# Fitting a nanobody to a biotin carrier protein

How does a binder grip a surface that is greasy in one spot and charged in the next? Our target, the biotin carboxyl carrier protein of acetyl-CoA carboxylase from an Armatimonadota bacterium, mixes aromatic rings and a proline-rich loop with acidic and basic side chains. Covering nonpolar surface is generally favorable, but burying a charge without a partner is costly.

The target sequence: MSDTKKQIERLVRLLDEHGLTGLRVRDGDRIIEVRRDLAQAGAPAVGQSPAAESEPDGVPVPSPMVGVFYRQPSPDEPHYVEVGDRIERGQVIGLIEAMKVFNEVESPVAGIVTAVLAESGALVQEGDPIMLVRTTG

The starting nanobody: EVQLQESGGGLVQAGGSLRLSCAASGRTKGILIMGWFRQAPGKEREFVAEIRLFTGDTYYADSVKGRFTISRDNAKNTVYLQMNSLKPEDTAVYYCAAFSAPSNRYAYWGQGTQVTVSS

The predicted pose of the binder on its target:
Amino acid sequence: MSDTKKQIERLVRLLDEHGLTGLRVRDGDRIIEVRRDLAQAGAPAVGQSPAAESEPDGVPVPSPMVGVFYRQPSPDEPHYVEVGDRIERGQVIGLIEAMKVFNEVESPVAGIVTAVLAESGALVQEGDPIMLVRTTG
Amino acid sequence: EVQLQESGGGLVQAGGSLRLSCAASGRTKGILIMGWFRQAPGKEREFVAEIRLFTGDTYYADSVKGRFTISRDNAKNTVYLQMNSLKPEDTAVYYCAAFSAPSNRYAYWGQGTQVTVSS
């Protein structure tokens, strides 16, 4: 229950951050969809403004192409990276598959992974943020 | 390396059913797609079916669509081919194959299992 509420709050932050009107994400065998409705009561609550301290920090790592993203090289292998990992520029962080052509995705930056925004099996578009990395300057 | 072992082939009457199994062992790193191919005597090897191991999405050759079903059990590193409504033209050696993401091709092959459909 409380985890779902936190997930919804996270999705609302992403909507505001990217100027989107809606997000649909898969959570296991269910789909969570969050939409911005112009007909919402119209009364802004104190919490409707996104709180900067609640946003994950970091530089987005964009998908270099459209395709299906994979966090790991096969279902029985560990993920390339996890939240909290230190990564280097050029480090493989995932795969993107288009029409059975698999391409390694390399991080364009070094730093600490602060969020992973795309799940294995998810369709991503060119430019979609795959993860966030706090750079170590 | 990945090693693939087929089983379940045999002789069956037309209209019958068989279930093939393919057990994968060894290094499975980079294996995200597995499939079945077949080769009849004097013919080129042809695609039958494939499955994406993460999503379960499947794809079939037109000649078997609606009659064959590919499935997987990731816990056992095994894929299956359920073959129903078999026809004499399905007679072939059936090969299990694994698609290697690093090489972008079906790089690993089993030795094959014979399926013979009699009229």

Residues are numbered sequentially along each chain, without an antibody numbering scheme. All structures and binding effects here come from computation, and none is measured.

The nanobody's binding loops, CDR1 to CDR3, face target strand residues Y70, E97, V101 and F102, along with K100 and the loop from Q72 to E77. Each variant carries one binder substitution and is compared with the baseline, the best design up to that point.

## K29P

Is K29P positive, negative or neutral for affinity? Neutral, the prediction suggests. In CDR1, K29 rests against target P73 and E77, while proline makes no lasting contact. The lysine apparently contributes little, and the baseline stays.

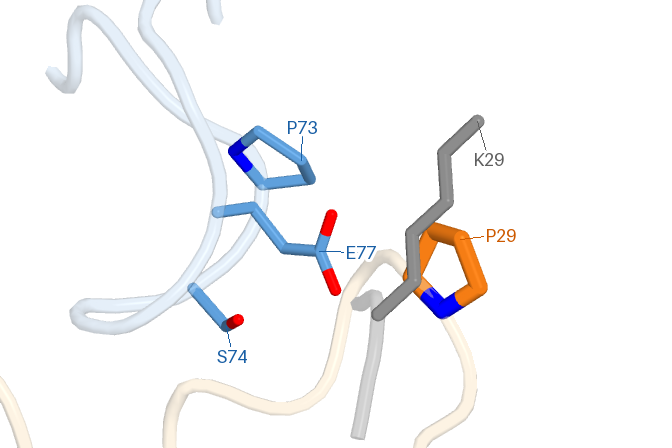
K29P beside target P73, S74 and E77, with the old side chain gray, the new one orange and target residues blue. Only one of the repeated predictions is pictured each time, with dashes for its possible hydrogen bonds; the text follows the consensus of the predictions, so the two can differ.

## F99D

Does the F99D variant gain or lose affinity? It is predicted to lose. The ring of CDR3's F99 lies against target K100 and F102, and with aspartate the complex has no reliable placement. A small acid probably cannot replace that broad nonpolar face, even near a lysine.

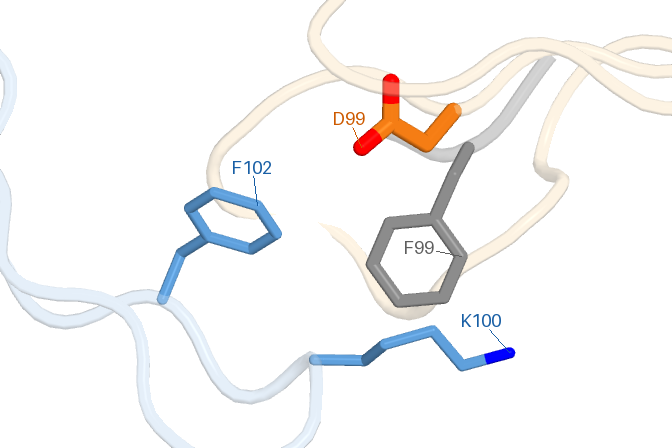
F99D laid onto the earlier design's pose, with target K100 and F102.

## I33T

After I33T, how does the binder compare with the baseline? It binds worse in the model. I33, in CDR1, also touches target K100 and F102. Threonine keeps the branching but is smaller and more polar, which may weaken this hydrophobic cluster. The variant's pose is uncertain.

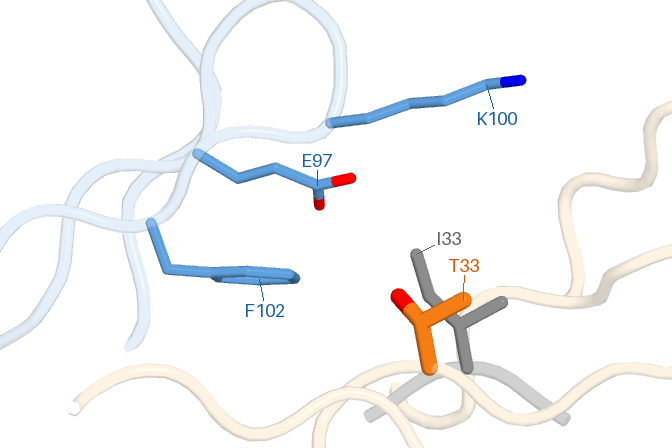
I33T with target E97, K100 and F102.

## T28I

Would T28I beat the baseline? Probably not; they are predicted to be even. CDR1's T28 hydrogen-bonds to target D76 and, through the backbone, to S74. Isoleucine only grazes both, and binder K29 loses contact with target P73. These interactions seem dispensable, but the baseline stands.

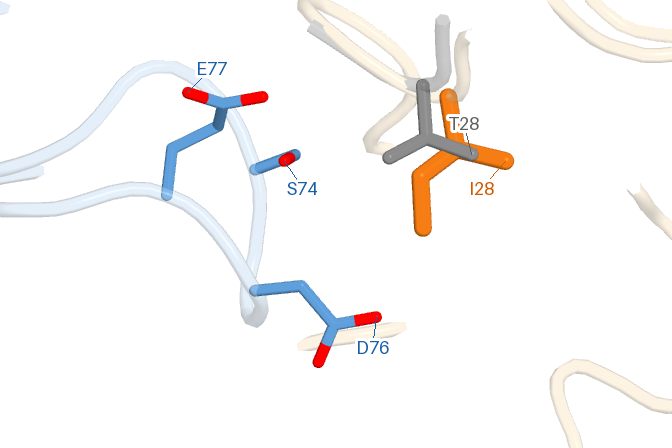
T28I with target S74, D76 and E77.

## F54Y

Which way does F54Y shift affinity? Downward, by prediction. F54, in CDR2, nestles among target Y70, Q72, S74, P75 and S120. Tyrosine adds only a hydroxyl, yet no dependable binding arrangement emerges. The spot may be too snug for a longer, more polar ring.

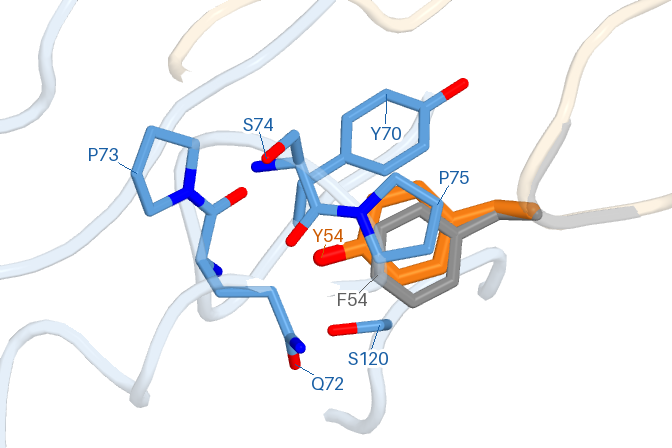
F54Y laid onto the earlier design's pose, with target Y70, Q72, S74, P75 and S120.

## L53I

True or false: L53I changes binding very little? False; predicted binding deteriorates. CDR2's L53 leans on target P75, and its isomer leaves the docking in doubt. Branching closer to the backbone may spoil the fit or the loop's shape.

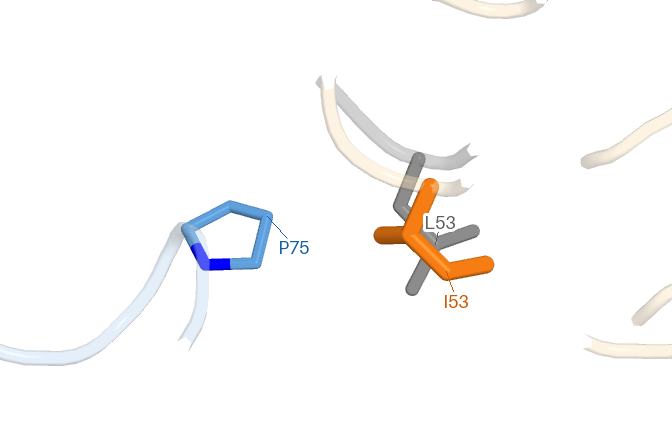
L53I with target P75.

## L32M

How does L32M rate for affinity? Strongly positive in the prediction, and it becomes the baseline. In CDR1, L32 contacts target Y70, P73, S74 and F102, whereas methionine keeps just the two aromatics. The shorter contact list does not explain the gain. Perhaps a flexible, unbranched chain with a polarizable sulfur fits better against the rings.

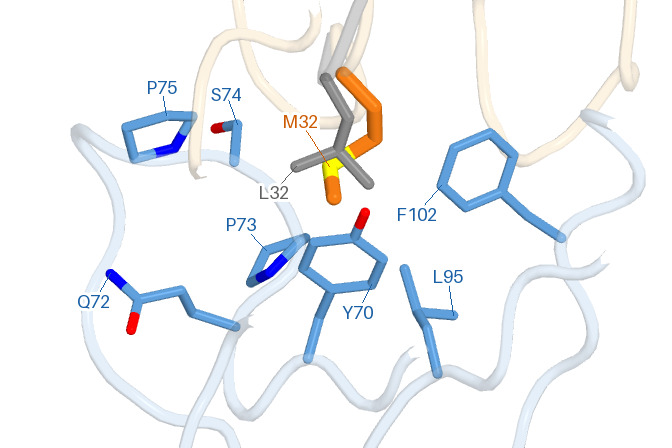
L32M with target Y70, P73, S74, F102 and neighboring residues.

## F99L

Does F99L gain or lose affinity against this baseline? It loses heavily in the model. Leucine replaces the ring that meets target K100 and F102, and no convincing pose remains. Hydrophobicity alone seems insufficient, so the ring's size or flatness probably matters.

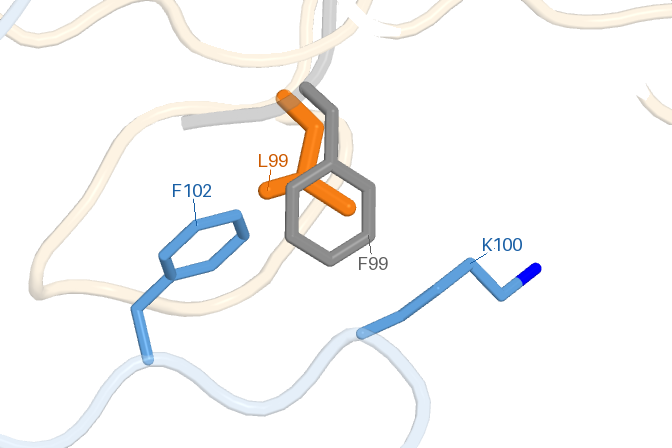
F99L with target K100 and F102.

## R52N

How does binding compare after R52N? It is predicted to be far worse. R52, in CDR2, forms a salt bridge with target E97. Asparagine is shorter and neutral, so it cannot supply that pairing, and the model no longer places the binder with confidence.

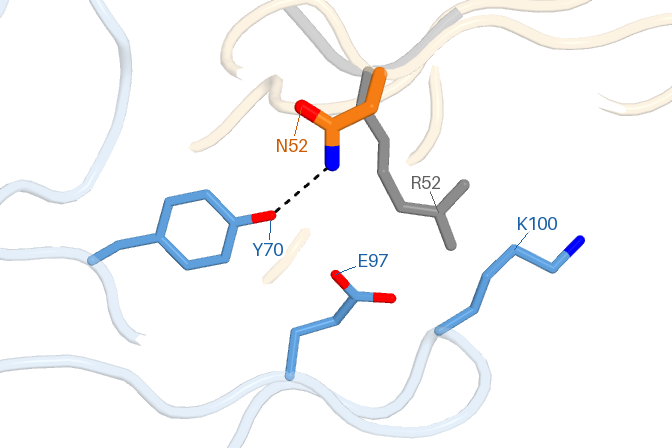
R52N with target Y70, E97 and K100.

## F99K

Would F99K outdo the baseline? Probably not; it is expected to fall far short. The variant has no trustworthy pose. Lysine removes the ring from target K100 and F102, and may also repel K100.

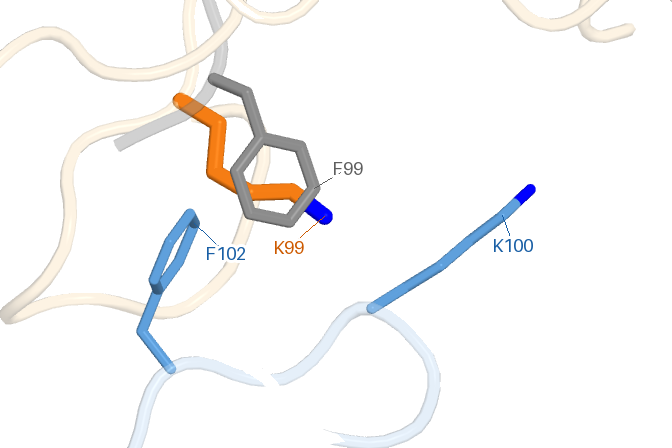
F99K with target K100 and F102.

## I31R

In which direction does I31R move affinity? Predicted affinity drops. CDR1's I31 only brushes target P73, S74 and P75, while arginine forms a salt bridge with D76. Binder M32 and framework N74 gain contacts with target P73 and P75 respectively, but binder N104 loses target V101. An exposed salt bridge may be worth too little to pay for that rearrangement.

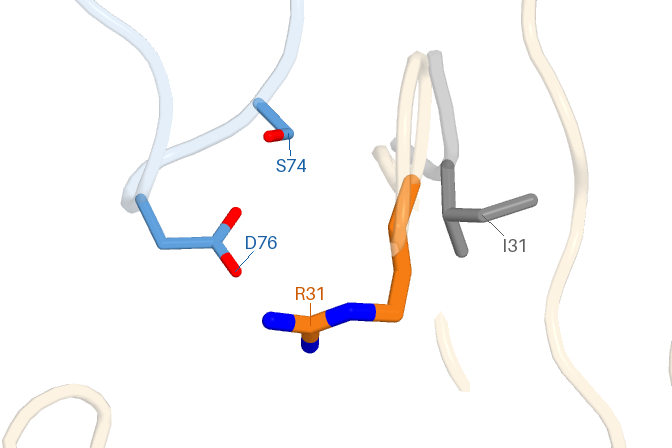
I31R with target S74 and D76.

## R52L

Is it true that R52L leaves binding almost unchanged? No; modelled binding worsens. The salt bridge to target E97 disappears, and leucine finds no stable partner. Binder M32 picks up target S74, but binder G30 loses its backbone hydrogen bond to target P73. The missing charge is a likely cause, though the lost bond may contribute.

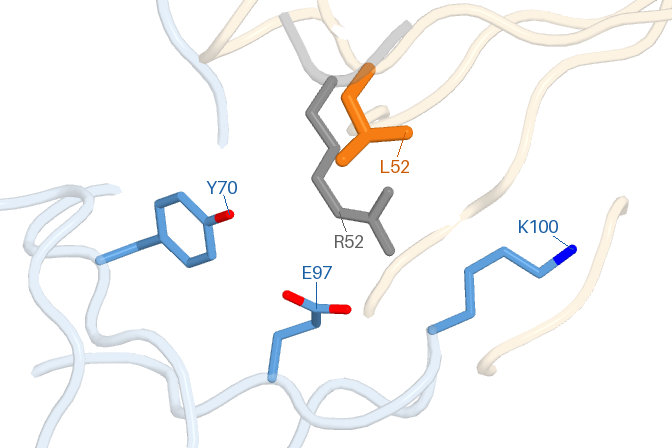
R52L with target Y70, E97 and K100.

## P102F

Is P102F positive, negative or neutral? Positive, by prediction, so it joins L32M in the baseline. The binder's P102, in CDR3, has no persistent contact with the target. Phenylalanine reaches target R26 and P73, plausibly because a flat ring sits well against both arginine and proline.

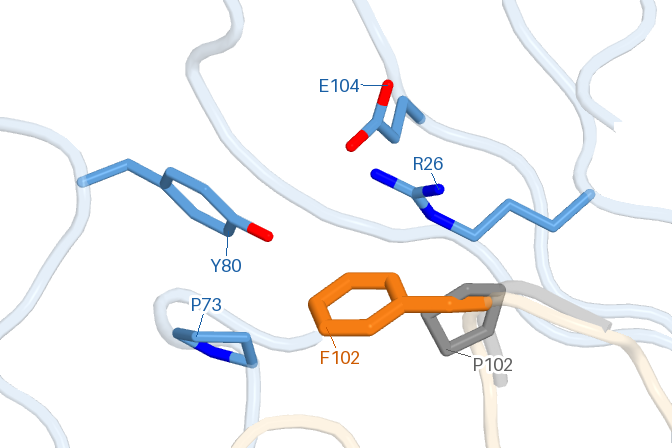
P102F with target R26, P73, Y80 and E104, the old binder laid onto the new pose.

## R52K

Does R52K gain or lose affinity? Neither, in the model. Lysine preserves the salt bridge to target E97, suggesting that a positive charge on a long side chain is what counts. The baseline keeps its arginine.

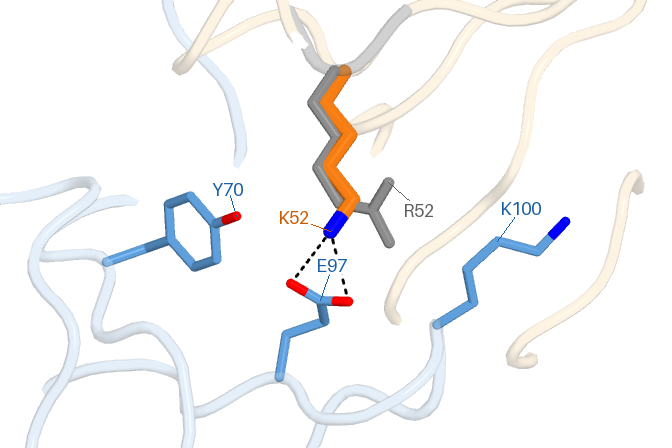
R52K with target Y70, E97 and K100.

## F54I

After F54I, how does the binder compare? It is predicted to bind better, and the substitution is carried forward. Isoleucine retains target Y70, Q72, S74 and P75 while giving up S120. Target P73 gains a contact from binder M32 and loses one from binder F102. Taken with the tyrosine result, this suggests a space that prefers a compact hydrophobic group.

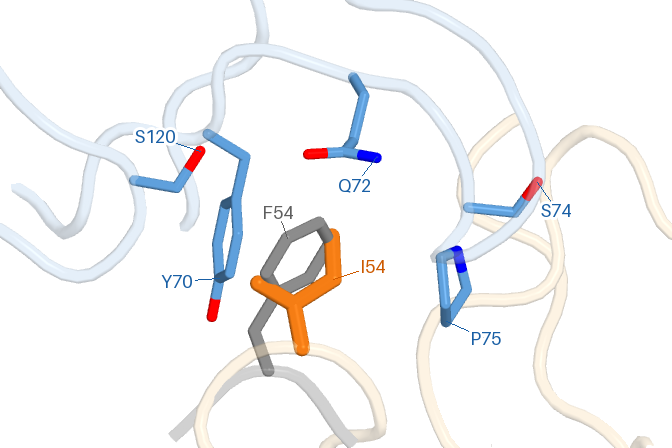
F54I with target Y70, Q72, S74, P75 and S120.

## R52L with P102F and F54I in place

Would R52L beat the updated baseline? Probably not; it falls short in the prediction. Leucine now touches target Y70, and binder F102 regains target P73, but binder E50 no longer packs closely with target K100. The added nonpolar contacts apparently cannot make up for the missing salt bridge to target E97.

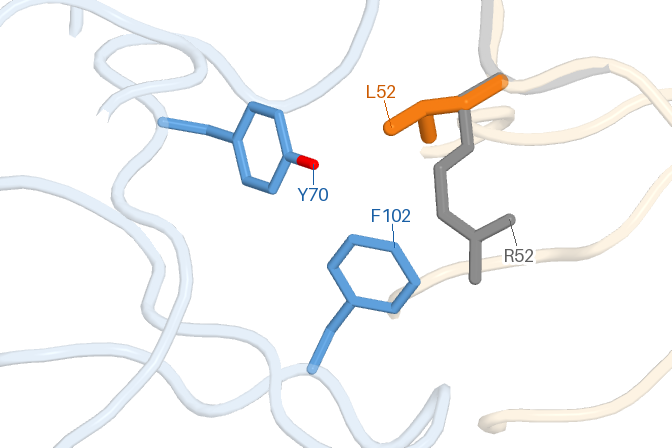
R52L with target Y70 and F102, the old binder laid onto the new pose.

## K29Y

Which way does K29Y push affinity? Neither way, by prediction, so the lysine stays. Tyrosine meets the same target residues, P73 and E77. Since proline was tolerated too, this position appears indifferent to side-chain chemistry.

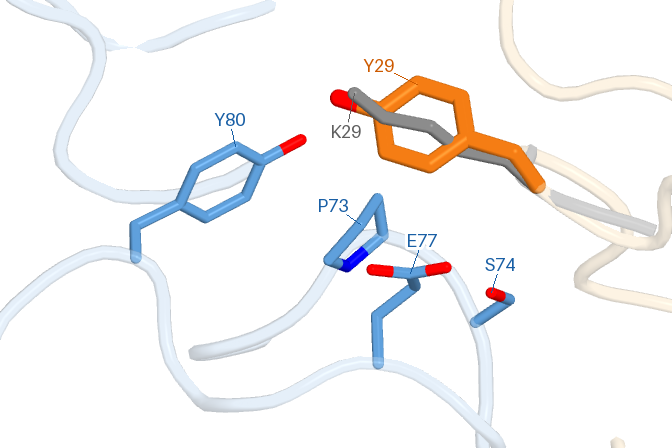
K29Y with target P73, S74, E77 and Y80, the old binder laid onto the new pose.

## G30M

True or false: G30M makes little difference? False; computed binding weakens. CDR1's G30 shares a backbone hydrogen bond with target P73. Methionine keeps it and adds contacts with target P73 and L95, while binder E50 loses its close packing with target K100. The bulk may nudge the binder out of place, or the loop may need glycine's flexibility.

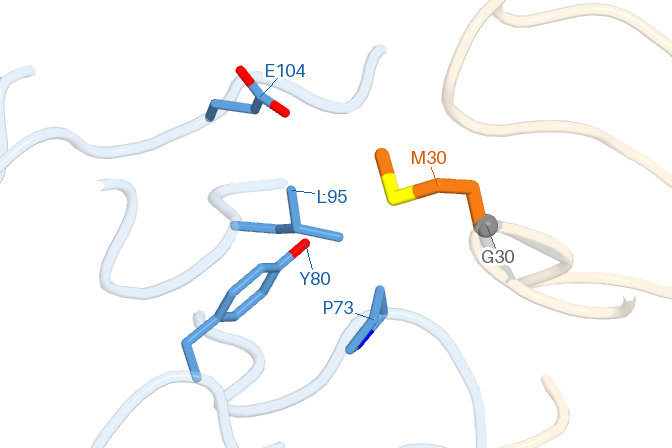
G30M with target P73, Y80, L95 and E104, the old binder laid onto the new pose.

## What this target wants

The best design carries L32M/F54I/P102F. It is predicted to bind far better than the starting nanobody, with a confidently modelled interface.

Its sequence: EVQLQESGGGLVQAGGSLRLSCAASGRTKGIMIMGWFRQAPGKEREFVAEIRLITGDTYYADSVKGRFTISRDNAKNTVYLQMNSLKPEDTAVYYCAAFSAFSNRYAYWGQGTQVTVSS

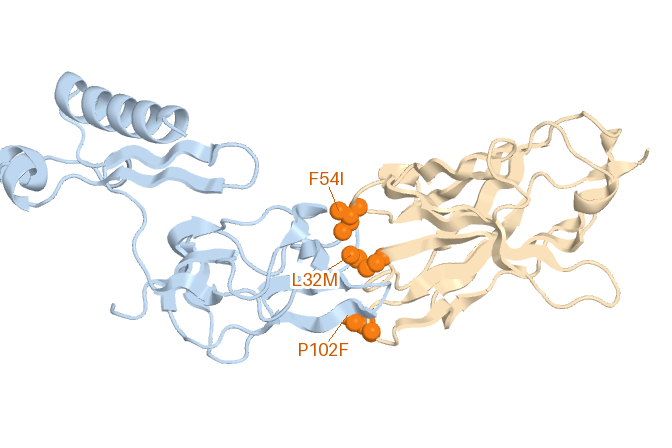
The final complex, with the target pale blue, the binder pale orange and side chains that differ from the start as orange spheres.

The predictions favor a carefully shaped hydrophobic core. Binder F99 and I33 cover target K100 and F102, and methionine at 32 meets target Y70, P73 and F102. Along the target's loop, leucine suits binder position 53 and isoleucine suits 54. Phenylalanine is preferred to proline at binder position 102, although its contacts do not persist in the final model, leaving the reason uncertain.

Around that core, the models favor arginine or lysine at binder position 52, paired with target E97, and glycine at 30, against target P73. Binder E50 forms a salt bridge with target K100, A101 touches target F102, and N104 hydrogen-bonds to that residue's backbone, but these three are untested. Binder positions 28 and 29 tolerate the substitutions tried.

The predictions argue against removing the ring at binder position 99 or the charge at 52, and against threonine at 33, isoleucine at 53 or tyrosine at 54. Extra contacts are no guarantee either: arginine at 31 and methionine at 30 both add some, yet both lower predicted affinity.